Designing a nanobody against the copper chaperone PCu(A)C

The target is the copper chaperone PCu(A)C from Zetaproteobacteria.

Target sequence: MLLALLSASPAYADDLLIEDAWVRLSPPVADSTAAYMVVRNTGSESVKLTGVACDVADSAGMHAMRMDGNRMVMSPLSEVGIPANGEARFSPGGSHVMLMGLKHPLKEGEMVEIVFRLSDGENLTLSAPVRDMRAGHAQHSGMH

Starting nanobody, numbered sequentially rather than by an antibody scheme: EVQLVESGGGLVQAGGSLRLSCVASGIDISNNVIAWYRQPPGNERDWVATIRGDKSKEADSVKGRFTVSRDNAKNTLYLQMNSLEPEDTATYYCWDHMFFIWGQGTLVTVSS

Backbone model:
Amino acid sequence: MLLALLSASPAYADDLLIEDAWVRLSPPVADSTAAYMVVRNTGSESVKLTGVACDVADSAGMHAMRMDGNRMVMSPLSEVGIPANGEARFSPGGSHVMLMGLKHPLKEGEMVEIVFRLSDGENLTLSAPVRDMRAGHAQHSGMH
Amino acid sequence: EVQLVESGGGLVQAGGSLRLSCVASGIDISNNVIAWYRQPPGNERDWVATIRGDKSKEADSVKGRFTVSRDNAKNTLYLQMNSLEPEDTATYYCWDHMFFIWGQGTLVTVSS
Repeated sequence: MLLALLSASPAYADDLLIEDAWVRLSPPVADSTAAYMVVRNTGSESVKLTGVACDVADSAGMHAMRMDGNRMVMSPLSEVGIPANGEARFSPGGSHVMLMGLKHPLKEGEMVEIVFRLSDGENLTLSAPVRDMRAGHAQHSGMH
Repeated sequence: EVQLVESGGGLVQAGGSLRLSCVASGIDISNNVIAWYRQPPGNERDWVATIRGDKSKEADSVKGRFTVSRDNAKNTLYLQMNSLEPEDTATYYCWDHMFFIWGQGTLVTVSS
């Protein structure tokens, strides 16, 4: 009798590590905020983030900052690639996860669950604390 | 260049008034979530007031004394500060929440 091993194909999520995840505390009246993290790929195949969701918001999306002429604008990203043995960075002033239509005001230290959709059809779930980045220099080179 | 530039700070007697301005360049602040923060000497930066569209809110410590407003034609945020108290002494910063940008700050000193 052959023992059938129920092996799923290796999921891309098994090769992904989340580092330095956090959600920015919004000022009162704001109905949106941003999440930041580093997604590292330890696997031998490239992976794409193809969507994002977050239960504290009506919707979530990935965005990048870019110049359009002499004006900075935000552009939605339908996907974000993570090279084999590489990373994708979501950082203040760069690419970020936008949380839109917050269902309640977030509090410092609250843990927010964020779910990425991956190119293999699997999900990657992470938990990120809300941080208040009040202190620092007038220029934002050291904002934490 | 993308920046926010605050102005209008200075030395004022308790009970006096000042109006701060924050002029934006390289971004359009119309309909953005824009806020004023302040950093008292030796302390962390505290929220003062926020405006989004036609909605605004001020911190309890300044409610009734400070009013935030915006002039979209000038791409400028304002903070009208009345009935100033020595505890209002701080460097005041404007913040664009949508683009994650701070200004350089303007110092307000309220003497007794």

All structures and outcomes here are a structural model's predictions, plausible but untested by experiment.

What does G26V+D28F+R52Q do to the starting design, our first baseline? Binder G26 makes a backbone hydrogen bond with target M72, and binder D28 grazes target R71. In CDR2, binder R52 forms a salt bridge with target D31 and a hydrogen bond to the backbone of target V29.

Result: The calculation strongly disfavors the combination and finds no reliable bound arrangement. Losing the salt bridge may contribute, but this trial cannot separate the three substitutions.

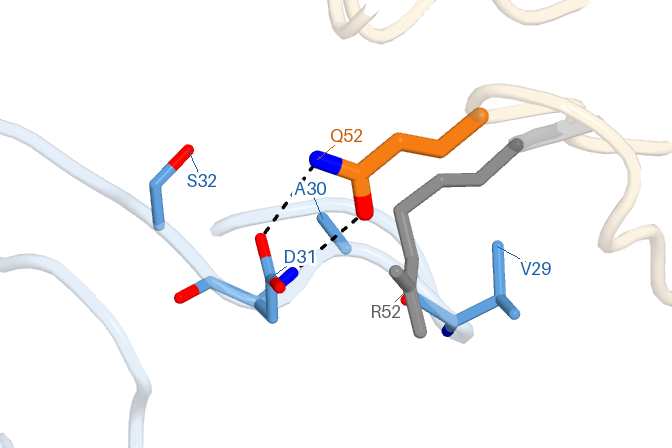
R52Q, with the old side chain gray, the new one orange, and target V29, A30, D31 and S32 blue. Only one of the repeated predictions is pictured each time, with dashes for its possible hydrogen bonds; the text goes by what most predictions agree on, which may be fewer bonds.

How does R52L+S56N+F99L fare? Binder R52 pairs with target D31, binder S56 brushes target V29, and binder F99, in CDR3, nestles against target M65, M72, V73 and M74.

Result: Predicted affinity decreases sharply, and the model cannot place the nanobody with confidence. A charge pair and an aromatic ring disappear together, so either loss could matter.

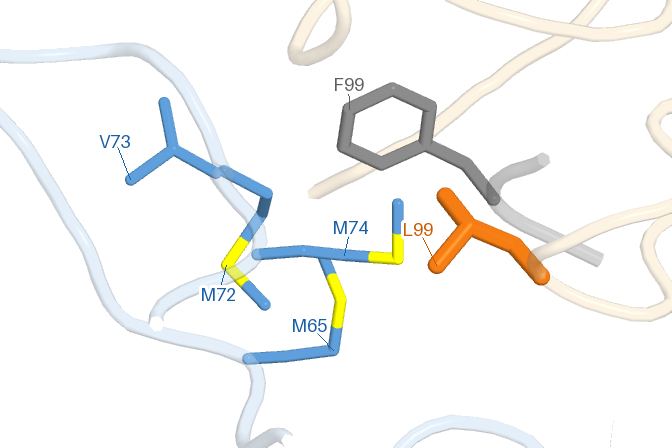
F99L beside target M65, M72, V73 and M74.

What about K55I? This CDR2 lysine makes only glancing contact with target V29.

Result: The substitution is predicted to improve binding and joins the baseline. The isoleucine rests against V29, probably because a branched hydrocarbon suits valine better than a flexible, charged lysine does.

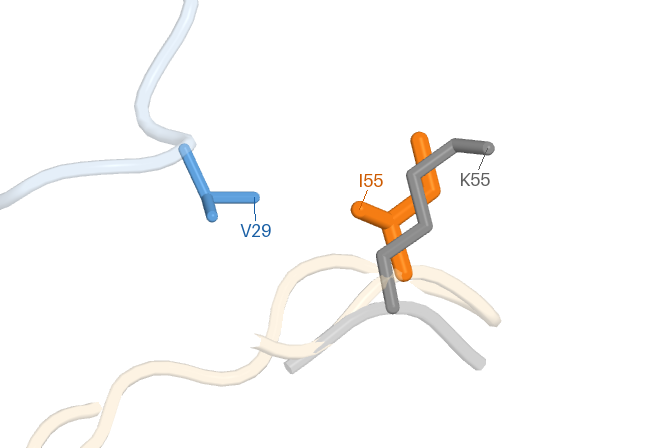
K55I beside target V29.

What follows from I27T+H97P+F100L? The backbone of binder I27 hydrogen-bonds to target R71. Binder H97 lies against target R24, S26 and P27, hydrogen-bonding to R24, S26 and the S32 backbone. Binder F100 contacts target R24, P92 and M133.

Result: By the model, this design is far less likely to bind, and no dependable complex emerges. Proline restricts the backbone and lacks histidine's polar groups, which might disrupt CDR3, though the other substitutions may share the blame.

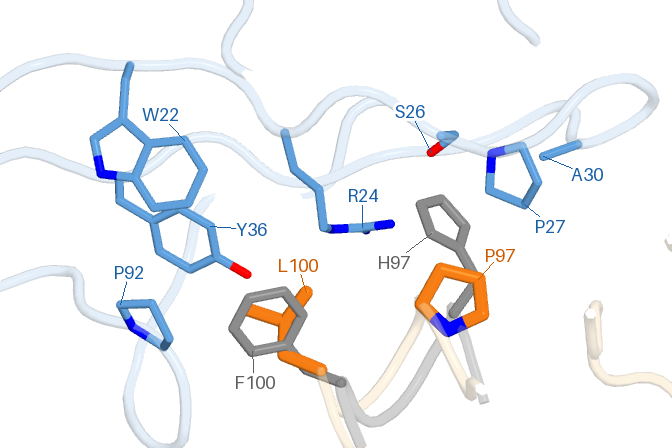
F100L and H97P near target R24, S26, P27 and P92.

Does G26M make a difference? This CDR1 glycine meets target M72 through a hydrogen bond between their backbones.

Result: Predicted affinity is about the same, so the baseline keeps glycine. Methionine preserves the bond, which needs no side chain, and adds a contact with target M67 that seems to contribute little.

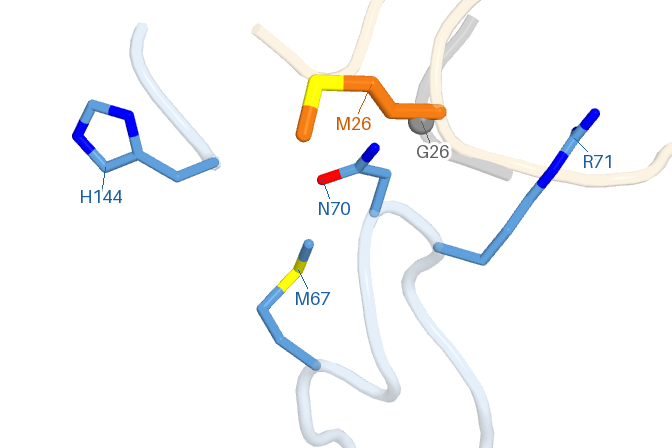
G26M near target M67, N70 and R71.

What happens with R52M alone? The binder's arginine touches target V29 and D31, bonding to the backbone of the first and the carboxylate of the second.

Result: The substitution is predicted to impair binding severely, leaving the nanobody's placement uncertain. Methionine is long but cannot replace those polar bonds, which suggests that they matter. Their loss could also account for both earlier trials that replaced R52.

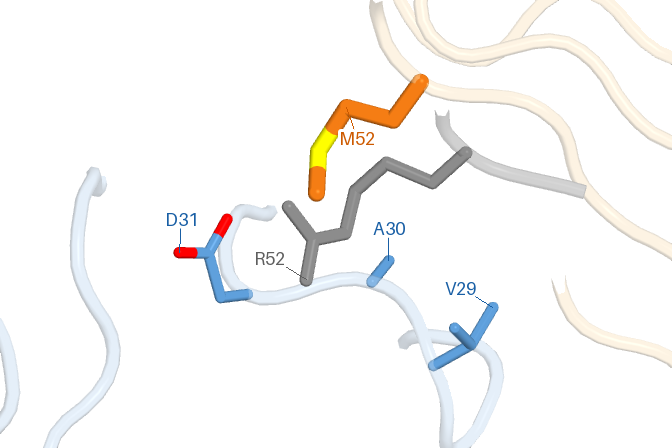
R52M beside target V29, A30 and D31.

How does the model respond to F100R? The binder's phenylalanine leans on target R24, P92 and M133.

Result: Predicted affinity falls steeply, with no trustworthy bound structure. One plausible cause is repulsion between the new positive charge and target R24.

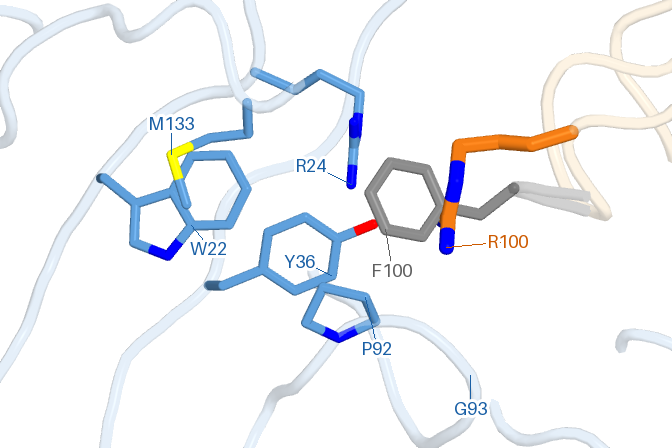
F100R near target R24, Y36, P92 and M133.

What does G26M+V33T+H97D bring? Binder G26 bonds to the backbone of target M72, binder V33 touches target A30, and binder H97 engages target R24, S26, P27 and S32.

Result: The calculation favors the trio, which enters the baseline. Binder D97 loses histidine's bond to target S32 but keeps the hydrogen bonds to R24 and S26 and adds a salt bridge with R24. Binder T33 still touches target A30, while binder M26 keeps its backbone bond and reaches target N70. Binder I27 and A35 gain contacts with target M72 and P27, respectively. The new charge pair is an appealing explanation, but H97D is not tested alone.

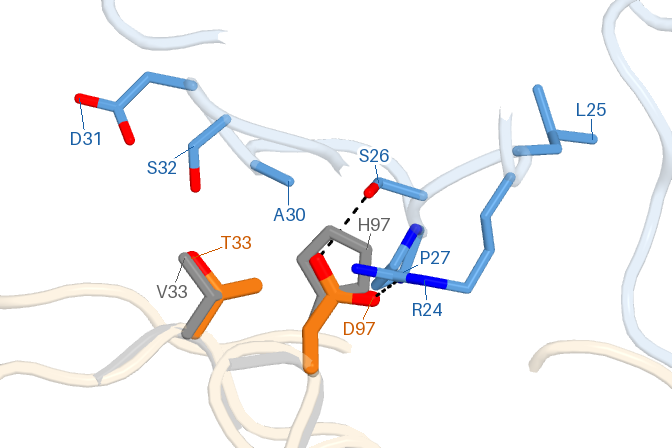
H97D and V33T near target R24, S26, P27, A30 and S32.

Where does F99I lead? The binder's aromatic ring spans target M65, M72, V73 and M74.

Result: The design is much less likely to bind, by the model. Isoleucine retains only the M65 contact, suggesting that this methionine-rich patch needs the ring's breadth as well as its hydrophobicity.

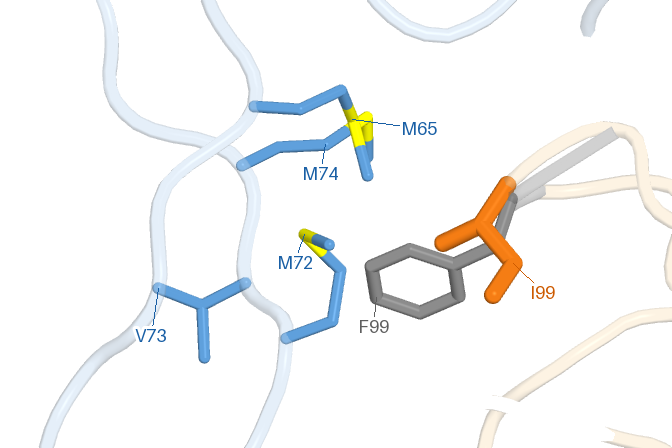
F99I beside target M65, M72, V73 and M74.

And F100T? In the current baseline, binder F100 touches target R24, A34, M65 and H96.

Result: Predicted affinity increases, and the substitution is carried forward. Threonine touches only target R24. Elsewhere, binder M26 gains target M67 and binder I27 loses target M72. These contacts do not readily explain the gain, though a small, neutral, polar group may sit beside R24 more comfortably than a bulky ring or another arginine.

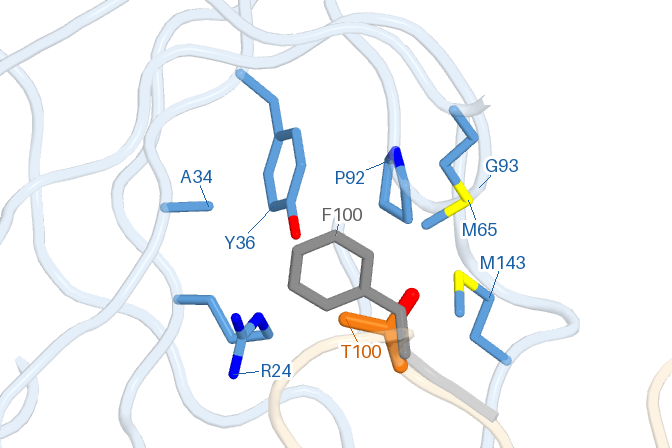
F100T near target R24, A34, Y36 and M65.

What is the effect of M98E? Binder M98, in CDR3, lies against two target methionines, M74 and the target's own M98.

Result: The calculation shows no clear preference, and methionine stays. Glutamate trades those contacts for a hydrogen bond to target S32, perhaps a roughly even exchange.

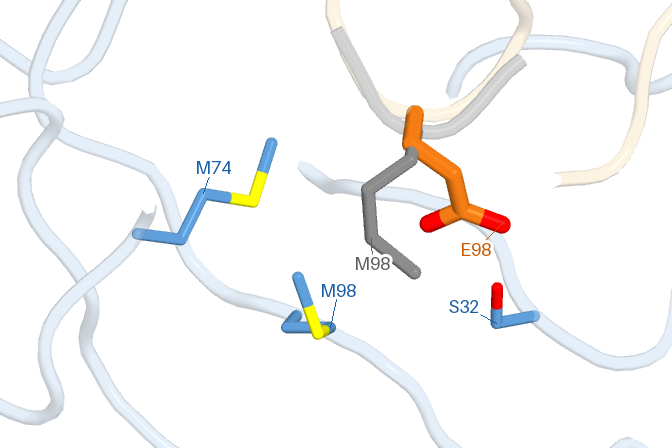
Binder M98E near target S32, M74 and M98.

How does T50Y+R52N+D97W compare with the baseline? Binder T50 fits against target P27, P28 and V29 and hydrogen-bonds to the P28 backbone. Binder R52 and D97 form salt bridges with target D31 and R24, respectively.

Result: The set is heavily disfavored by the calculation, which cannot settle on a complex. Removing both charges while adding two large rings offers several possible causes.

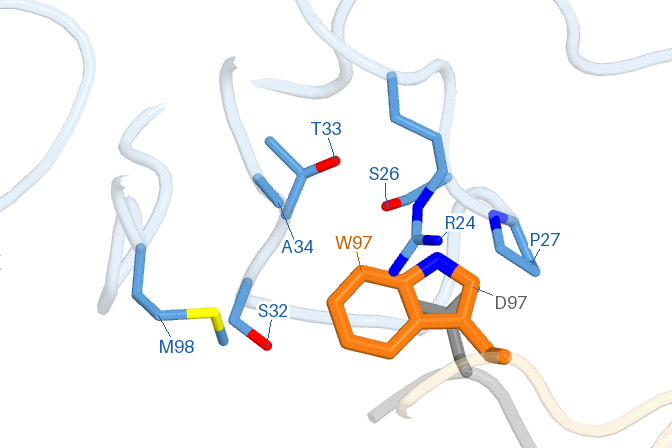
D97W near target R24, S26, P27 and S32.

What does T50W do by itself? This CDR2 threonine sits against the target loop from P27 to V29, bonded to its backbone.

Result: A large decrease in predicted affinity follows, with no credible bound arrangement. Tryptophan lacks threonine's hydroxyl and may also be too large for the site.

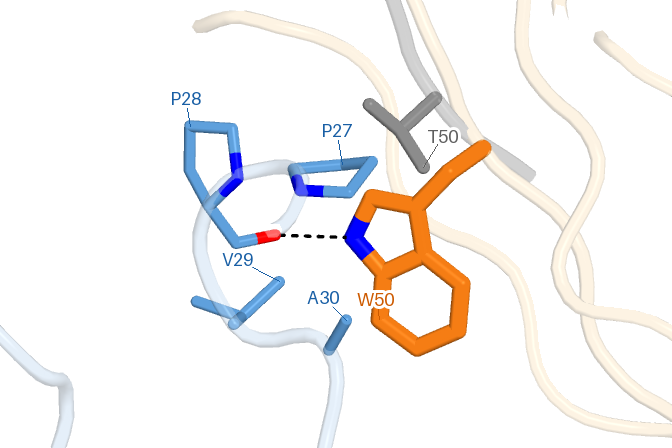
T50W beside target P27, P28, V29 and A30.

What if M26G restores the original glycine? Binder M26 touches target M67 and N70 and shares a backbone hydrogen bond with target M72.

Result: Predicted binding is essentially unchanged, and the baseline retains methionine. Glycine keeps only the backbone bond. The side chain again looks dispensable, which points to V33T, H97D or both as the source of the earlier trio's gain.

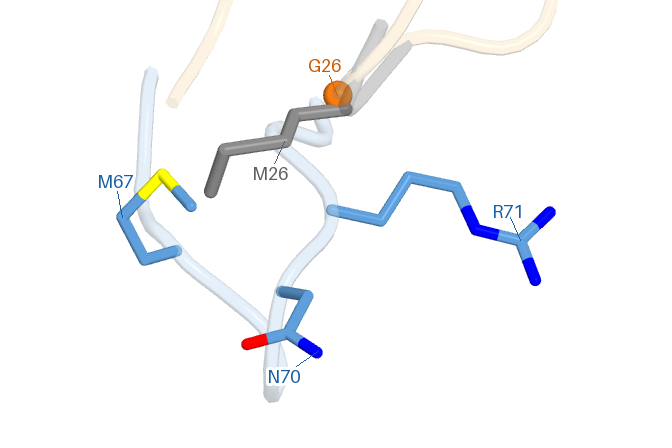
M26G near target M67, N70 and R71.

How does T50M turn out? Binder T50 contacts target P27, P28 and V29, with a hydrogen bond to the P28 backbone.

Result: Methionine is predicted to impair binding greatly. It still touches P27 and V29 but loses P28 and the hydrogen bond, and binder I55 loses contact with target V29. Together with the tryptophan and tyrosine trials, this suggests that the site needs a small hydrogen-bond donor.

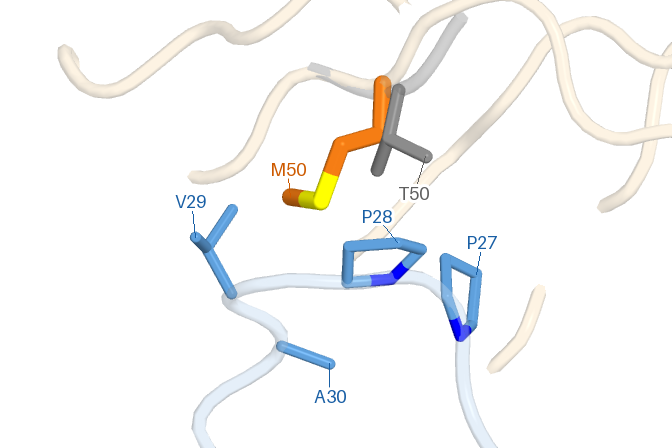
T50M beside target P27, P28, V29 and A30.

The best design overall carries G26M+V33T+K55I+H97D+F100T. The model is confident in its interface and finds it far more likely to bind than the starting nanobody.

Final sequence: EVQLVESGGGLVQAGGSLRLSCVASMIDISNNTIAWYRQPPGNERDWVATIRGDISKEADSVKGRFTVSRDNAKNTLYLQMNSLEPEDTATYYCWDDMFTIWGQGTLVTVSS

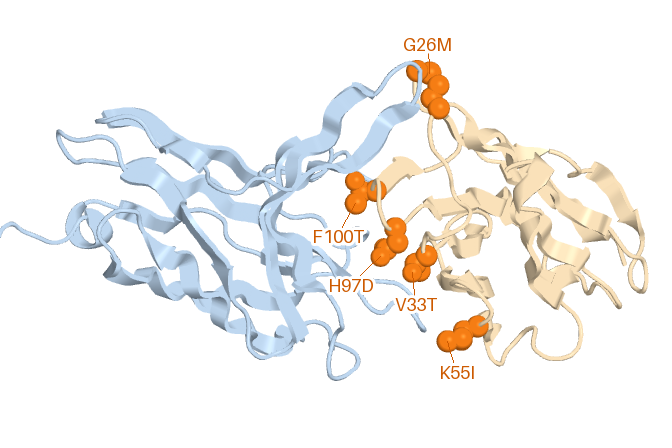
The final complex, with the target pale blue, the binder pale orange, and side chains that differ from the start as orange spheres.

Against this target, the predictions favor a binder that grips the stretch from target R24 to D31 while covering the methionine-rich patch. The clearest preferences in the binder are arginine at 52 to pair with target D31, a compact threonine at 50 to bond to the target's P28 backbone, and phenylalanine at 99 to span target M65 and M72 through M74. A hydrophobic isoleucine at binder position 55 suits target V29. Near target R24, the model favors a small, neutral threonine at binder position 100 and probably aspartate at 97, although the latter's effect is not separated from that of threonine at 33.

Binder position 26 accepts glycine or methionine, and 98 accepts methionine or glutamate. The predictions argue against removing the charge at 52, placing a bulky residue at 50, swapping the ring at 99 for a smaller aliphatic group, or putting arginine at 100.